# A nanobody against an HPr family phosphocarrier protein

The target is an HPr family phosphocarrier protein from Paenibacillaceae.

Target sequence: MRVEKDIIVLRPDGLHARPAAELVKQMKQYESNIHIIYKDTKIDGKSIIQLMKLSVKQGEMLKVEIEGDDADEVAAAIERFLSSE

Starting nanobody, numbered sequentially along the chain, as is the target: QVQLVESGGGLVQAGGSLKVSCAASGRILYIFTMAWFRQAPGKEREFVSGIPEDGSPHYADSVKGRFTISRDNTKNTVSLQMDSLKPEDTAVYYCAAMILILKDGGGTVYRLYWGQGTQVTVSS

Modelled complex:
Amino acid sequence: MRVEKDIIVLRPDGLHARPAAELVKQMKQYESNIHIIYKDTKIDGKSIIQLMKLSVKQGEMLKVEIEGDDADEVAAAIERFLSSE
Amino acid sequence: QVQLVESGGGLVQAGGSLKVSCAASGRILYIFTMAWFRQAPGKEREFVSGIPEDGSPHYADSVKGRFTISRDNTKNTVSLQMDSLKPEDTAVYYCAAMILILKDGGGTVYRLYWGQGTQVTVSS
């Protein structure tokens, strides 16, 4: 199963160090392969170091590419996280 | 075919109010987030406000307290009420929507769609 999703980051703190670490902690619970694309940079969605190096701000856009049996659940979790406070 | 159409732009004096709306139409399976962006001459497009399907509004700091976003899921419409307008709010305002366009046993695709924009001009 494969999911491709464009996402607008709504959370006020964007996806900086602390939110990025929390997102990776959630993503590691899933079996799917997860890639996040930001400004033509593709990173591993389960890599704390790669994700923390992105400085994604509120209102910026990401693309996620998810492959695995739990891909739909992963997509929902990422969307919920990026739309939270 | 998915189409986003903005309306309600215009010229208003500083301190005034204006409401812009955007309607999504066409072959739409599902709409997640609807949002407003704006682009002033010579500047990059910037985020103004967004509202996910659960209705929890989000705002850029520059408009918080002055702008109110709302959505009507039965009409696939998002609106932005803009109060206490400043000349710095002058821009083309673009509607954006995250839309499910494909869902089958092998794959799922969500794509971001944009409207053509509506001009808002705030005179001093």

All structures and outcomes here are model predictions, not experimental measurements.

## CDR3 along the target's N-terminal strand

The first design is K103S/Y110L. In the binder's CDR3, K103 forms a salt bridge with target D72, while Y110 packs on target V3 and K5 and makes backbone hydrogen bonds with E4 and D6. Predicted binding drops sharply from the starting design, which remains the parent. The variant cannot be placed on the target with confidence. Losing the charge pair, the aromatic cover over the strand, or both could be responsible.

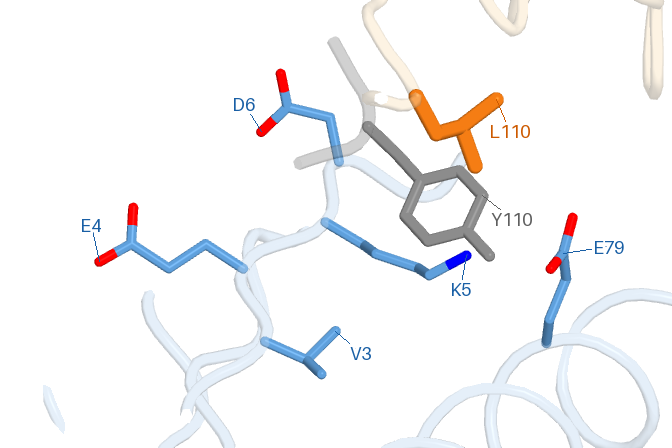
Y110L beside target V3, E4, K5, D6 and E79, with the old side chain gray, the new one orange and target residues blue. Dashes in these pictures mark polar contacts in a single prediction; the discussion ignores those that don't recur across predictions.

F32N/T108R changes F32 in CDR1, which only grazes target K5 and E79, and T108, which packs on target V3 and pairs its backbone with R2 and E4. Benchmarked against the parent, it ranks higher for predicted binding and becomes the new parent. N32 stays peripheral. R108 keeps the threonine's contacts, adds packing on target M1 and takes over the D72 salt bridge from binder K103. Arginine's long, positively tipped side chain plausibly suits this spot, though neither mutation is tested alone.

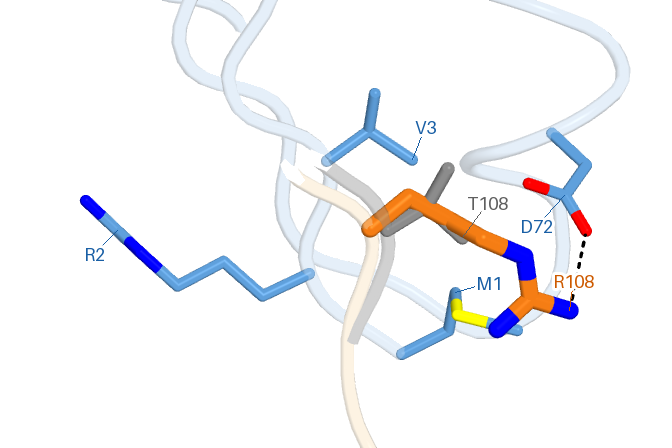
T108R with target M1, R2, V3 and D72.

D54S/R111Y alters D54 in CDR2, which has no consistent target contact, and R111 in CDR3, which brushes target D6. Incorporating the pair is expected to reduce affinity, so the parent stays. Neither new residue engages further. Binder F47 and V109 gain packing on target I8 and E4, but G106 loses its backbone bond to target R2 and Y110 its packing on V3. Removing a positive charge near the acidic D6 may contribute.

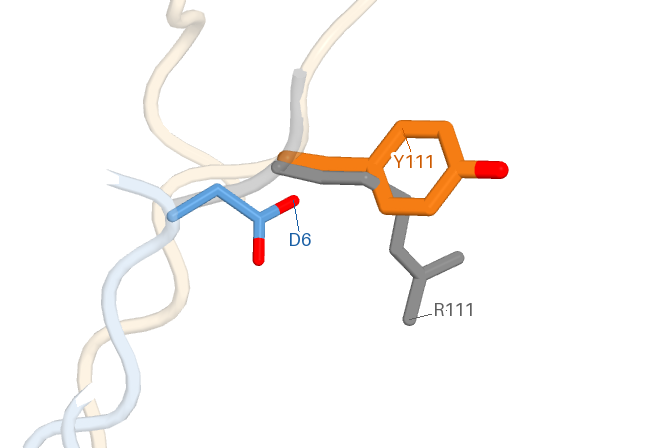
R111Y next to target D6.

Next is N32D/L112D. Binder N32 lies at the edge of target K5 and E79, whereas L112 packs on target D6, I8 and M61 and hydrogen-bonds to D6 through its backbone. The predicted call is much weaker binding, and the pair is dropped. No reliable pose emerges. Both mutations put a negative charge near an acidic target residue, and L112D also removes hydrophobic packing.

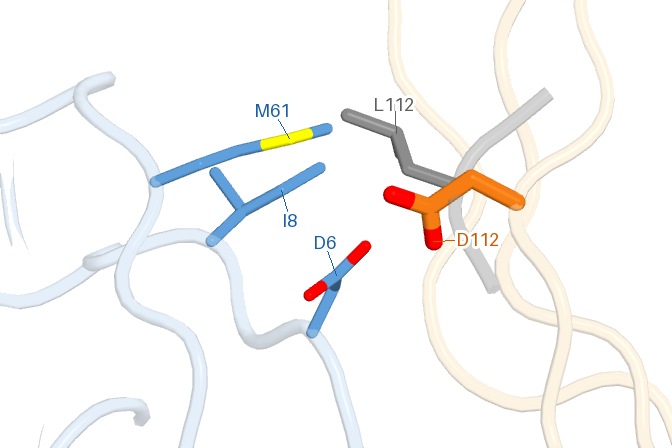
L112D with target D6, I8 and M61.

P52H/R108W replaces the CDR2 proline that packs on target L10 and the arginine that contacts target M1 through E4 and D72. Modelled binding falls steeply, leaving the parent in place. H52 hydrogen-bonds to target E79 and packs on S83, while binder T33 loses its own bond to E79. W108 only skims target V3 and E4, and binder G106 lets go of R2. The histidine's contacts apparently do not make up for the loosened strand pairing.

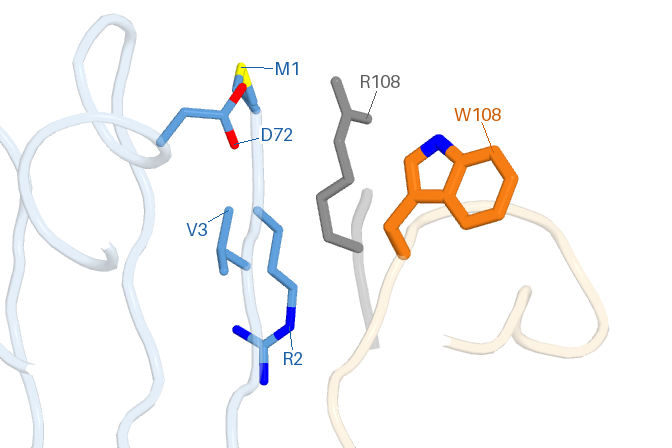
R108W with target M1, R2, V3 and D72.

L112D now comes alone, replacing the leucine that rests on target D6, I8 and M61. It ranks far below the parent for predicted binding and is set aside. Again there is no trustworthy pose, so this mutation is sufficient to do the damage without N32D. A carboxylate probably pays to shed water against I8 and M61 while being repelled by D6.

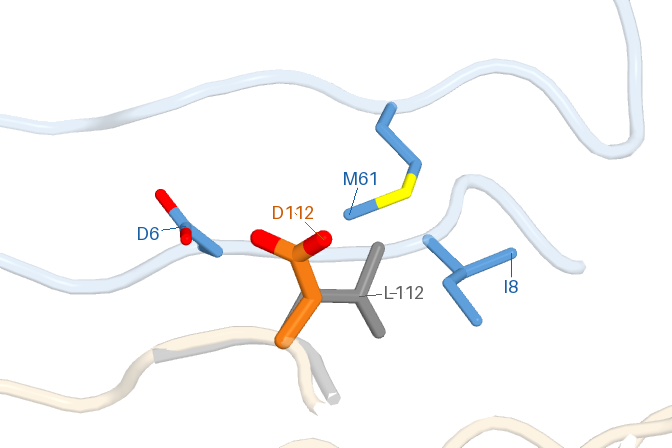
L112D on its own, facing target D6, I8 and M61.

## The CDR3 turn and the surface around target I8

G107F/R108M changes a glycine that lightly touches target M1 and R2, along with the arginine that bridges to target D72. Incorporating both is predicted to leave affinity about the same, and the parent is kept. F107 packs on target R2 and E4. M108 retains the backbone bonds to those residues but lacks the salt bridge and the packing on M1 and V3. The bridge is therefore dispensable in this combination, perhaps because the phenylalanine compensates.

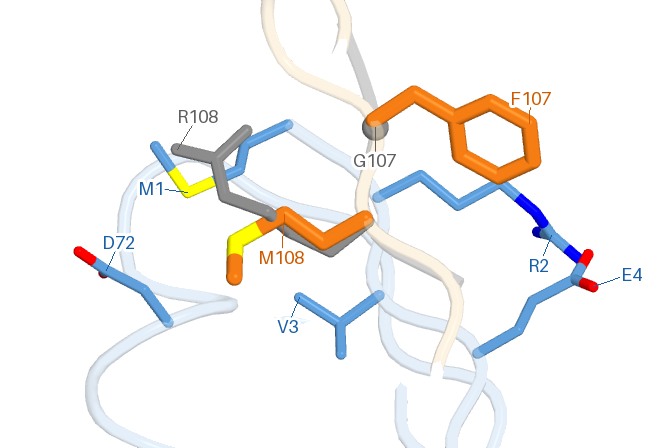
G107F/R108M with target M1, R2, V3, E4 and D72.

G106T adds a side chain to the binder residue whose backbone hydrogen-bonds with that of target R2. The predicted call is no real change in binding, so glycine stays. T106 makes the same bond, which suggests that the backbone does the work here and has room for a small substituent.

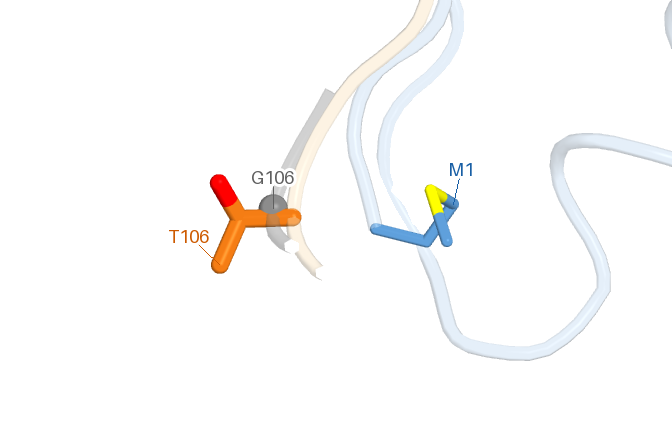
G106T near target M1.

A96I enlarges an alanine at the base of CDR3 that barely reaches target I8. Computed binding declines, and the mutation is not kept. I96 makes only marginal contact with target I8 and M61. Binder V109 gains packing on target E4, but T33 loses L10 and G106 loses its bond to R2. The added bulk may shift the loop without finding useful packing of its own.

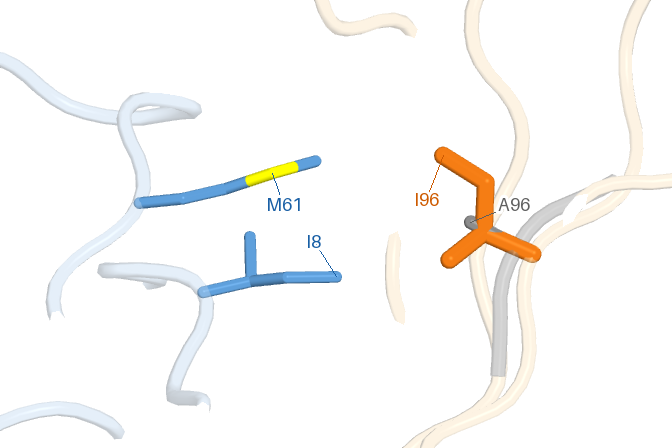
A96I with target I8 and M61.

G107T returns to the glycine that skims target M1 and R2. Set against the parent, it ranks about equally for predicted binding and is not adopted. T107 just touches target R2, and binder R108 trades packing on M1 and V3 for packing on D72. The turn seems able to rearrange at little cost or gain.

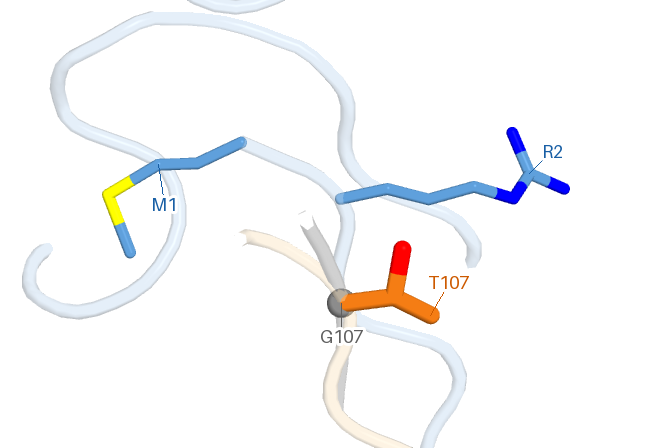
G107T beside target M1 and R2.

A35L/L112F enlarges two binder residues near target I8: A35 in CDR1, which hardly touches it, and L112, which packs on it and on D6 and M61. The pair is expected to reduce affinity greatly and is discarded. The binding mode becomes uncertain. Crowding around I8 is one possible cause, but the two effects cannot be separated.

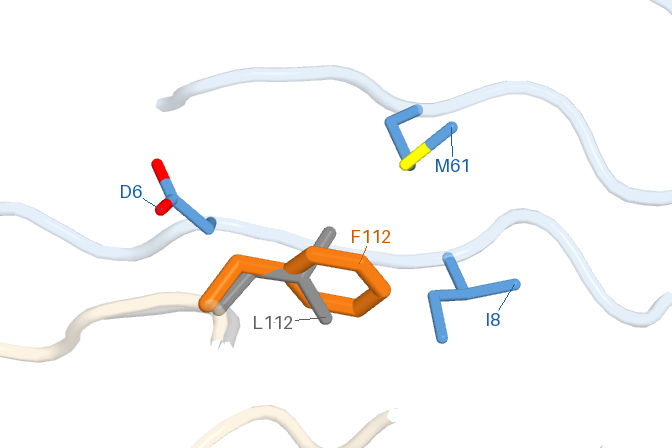
L112F laid onto the parent's pose, with target D6, I8 and M61.

A35P puts proline in place of the same alanine at the fringe of target I8. The prediction is far weaker binding, so alanine stays. P35 still barely meets I8, and several distant contacts go, including binder G106 with target R2 and R108 with V3. Proline lacks a backbone NH and may distort the nanobody strand that supports the binding face.

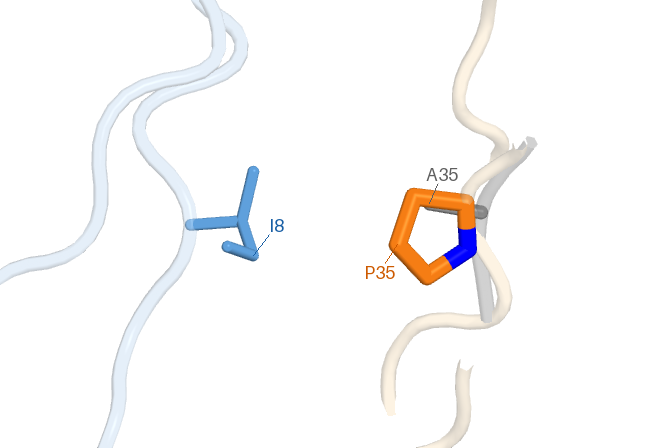
A35P near target I8.

## The CDR3 strand and its supporting residues

R108E/L112V reverses the charge facing target D72 and shortens the leucine on target D6, I8 and M61. Predicted binding drops heavily, and the parent stands. E108 holds no stable contact, not even the backbone pairing. V112 keeps all three packing partners but loses the backbone bond to D6. Repulsion between binder E108 and target D72 is a likely contributor, although the valine may share the blame.

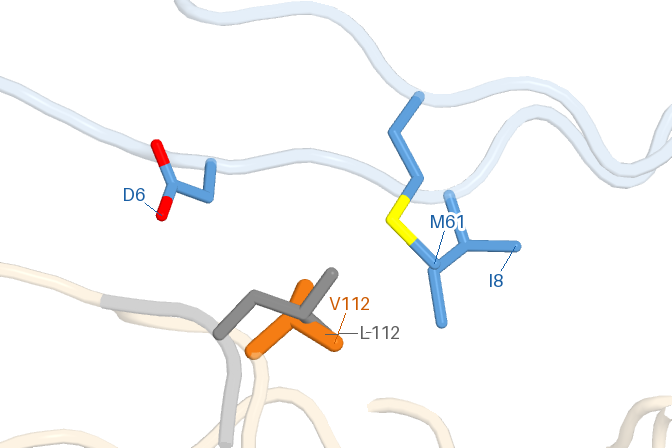
L112V with target D6, I8 and M61.

R108Y/V109Y replaces the arginine on target M1 through E4 and D72, and a valine that grazes target E4. Compared with the parent, it ranks far lower for predicted binding and is not carried forward. Y108 keeps the arginine's packing and backbone bonds and hydrogen-bonds to D72, while Y109 packs on E4. The salt bridge goes, as do binder contacts from M98 to target D6, G106 to R2 and Y110 to V3. With so much retained locally, the contacts do not readily explain so large a loss.

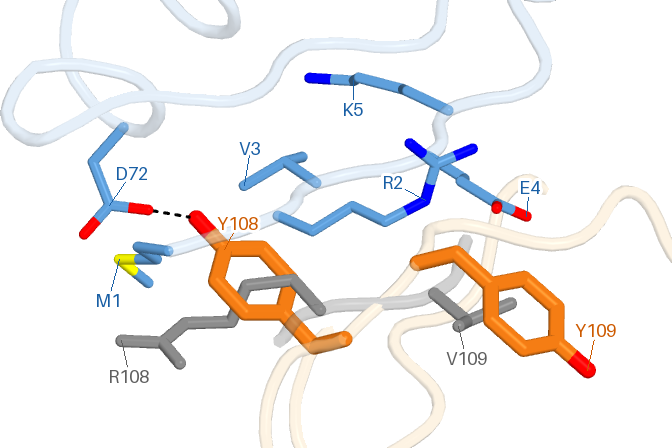
R108Y/V109Y with target M1, R2, V3, E4, K5 and D72.

R111Y is next tried alone, at the arginine that brushes target D6. It is expected to reduce affinity, and the arginine is retained. Y111 touches D6 just as lightly, while binder G106 loses target R2, R108 loses V3 and T33 loses L10. The tyrosine could thus account for the earlier D54S/R111Y result. Arginine may help through longer-range attraction to the acidic strand.

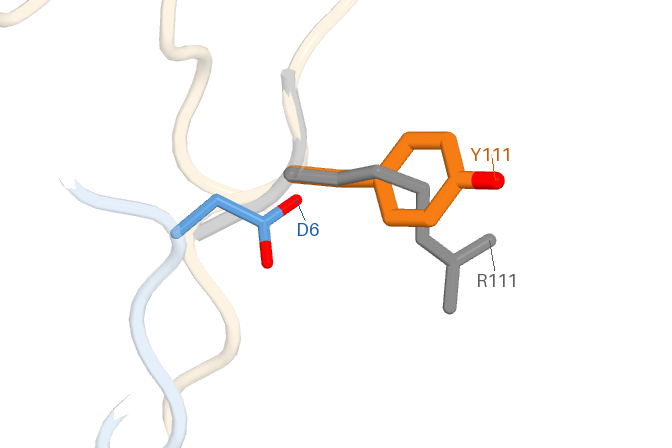
R111Y on its own, beside target D6.

A35P/R111Q combines mutations at two binder residues with only glancing contacts, to target I8 and D6 respectively. The predicted call is a large loss of binding, and the parent is unchanged. No dependable pose is found. A35P is already very costly alone, so little can be concluded about the glutamine.

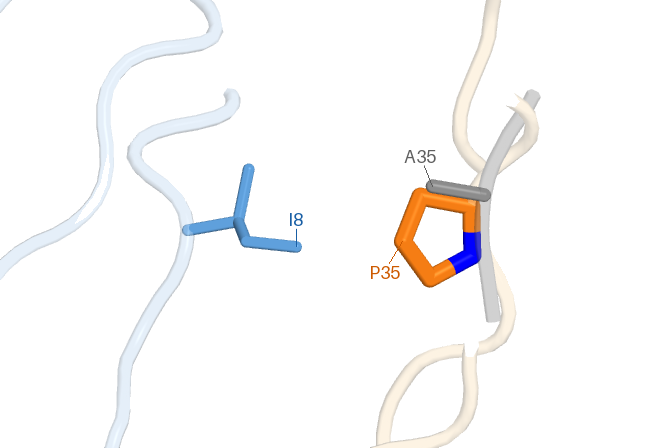
A35P, from the A35P/R111Q design, near target I8.

M98V shortens a CDR3 methionine that packs on target D6, I7 and I8. Predicted binding rises, and this design becomes the parent. V98 keeps D6 and I8 but gives up I7. Elsewhere, binder P52 gains packing on target S83 and T33 loses L10. Valine is compact, less flexible and well suited to a strand, so it may seat the loop more easily despite its shorter reach.

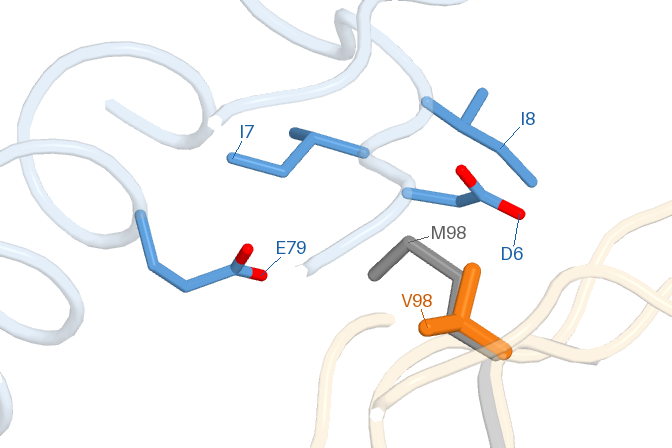
M98V with target D6, I7, I8 and E79.

A35I places a branched side chain where alanine barely reaches target I8. Against the new parent, it ranks about the same for predicted binding and is not taken up. I35 does pack on I8, but binder F37 loses target G59 and M61, and P52 loses S83. The gain and losses seem to cancel, and size alone evidently does not rule out a residue here.

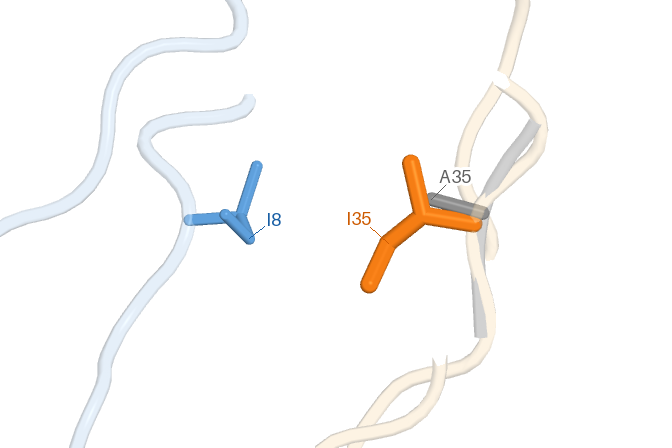
A35I with target I8.

R111N/L112Y changes the arginine near target D6 and the leucine on target D6, I8 and M61. Incorporating the pair is predicted to reduce affinity, so the parent is kept. N111 remains marginal, and Y112 preserves the leucine's contacts. However, binder F37 loses target I8 and M61, and P52 loses S83. The ring may displace the neighbouring framework packing, and the lost charge at 111 may also matter.

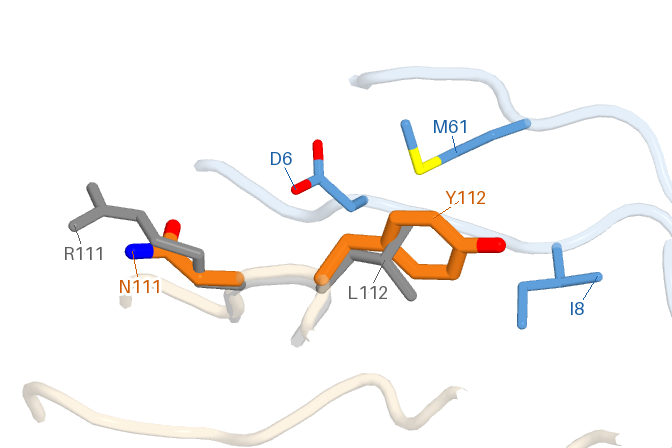
R111N/L112Y with target D6, I8 and M61.

## What the target favors

The best design carries F32N/M98V/T108R and ranks far above the start for predicted binding, with a confidently modelled interface.

Final nanobody: QVQLVESGGGLVQAGGSLKVSCAASGRILYINTMAWFRQAPGKEREFVSGIPEDGSPHYADSVKGRFTISRDNTKNTVSLQMDSLKPEDTAVYYCAAVILILKDGGGRVYRLYWGQGTQVTVSS

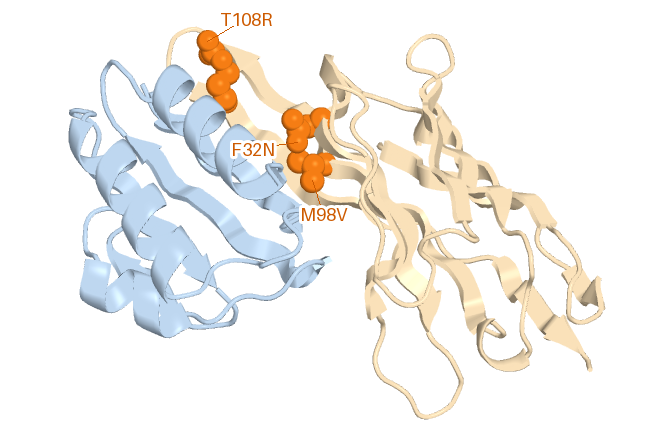
The whole final complex, with the target pale blue, the binder pale orange and side chains that differ from the start as orange spheres.

The predictions favor a CDR3 that pairs along the target's N-terminal strand, with binder G106, R108, Y110 and L112 making backbone hydrogen bonds to target R2, E4 and D6. Arginine at binder 108 also reaches target D72, though methionine is tolerated alongside F107. Tyrosine at 110 covers target V3 and K5, and arginine at 111 is worth keeping despite its slight contact. Binder positions 106 and 107 accept threonine without benefit.

Target I8 and M61 call for well-fitted hydrophobic side chains: leucine at binder 112, valine at 98, and framework F37 and W114. Binder F47, P52 and H58 cover target L10, while H58 and T33 hydrogen-bond to target S83 and E79 respectively. These framework residues, H58 and T33 are never varied, so their roles rest on the modelled contacts.

The predictions argue against aspartate at binder 112, proline at 35, isoleucine at 96 and tyrosine at 111. Glutamate, tryptophan or tyrosine at 108 and aromatics at 112 also fare poorly, but appear only in double mutants. Extra bulk around target I8 brings no predicted gain, and the one single mutation that helps makes a side chain smaller.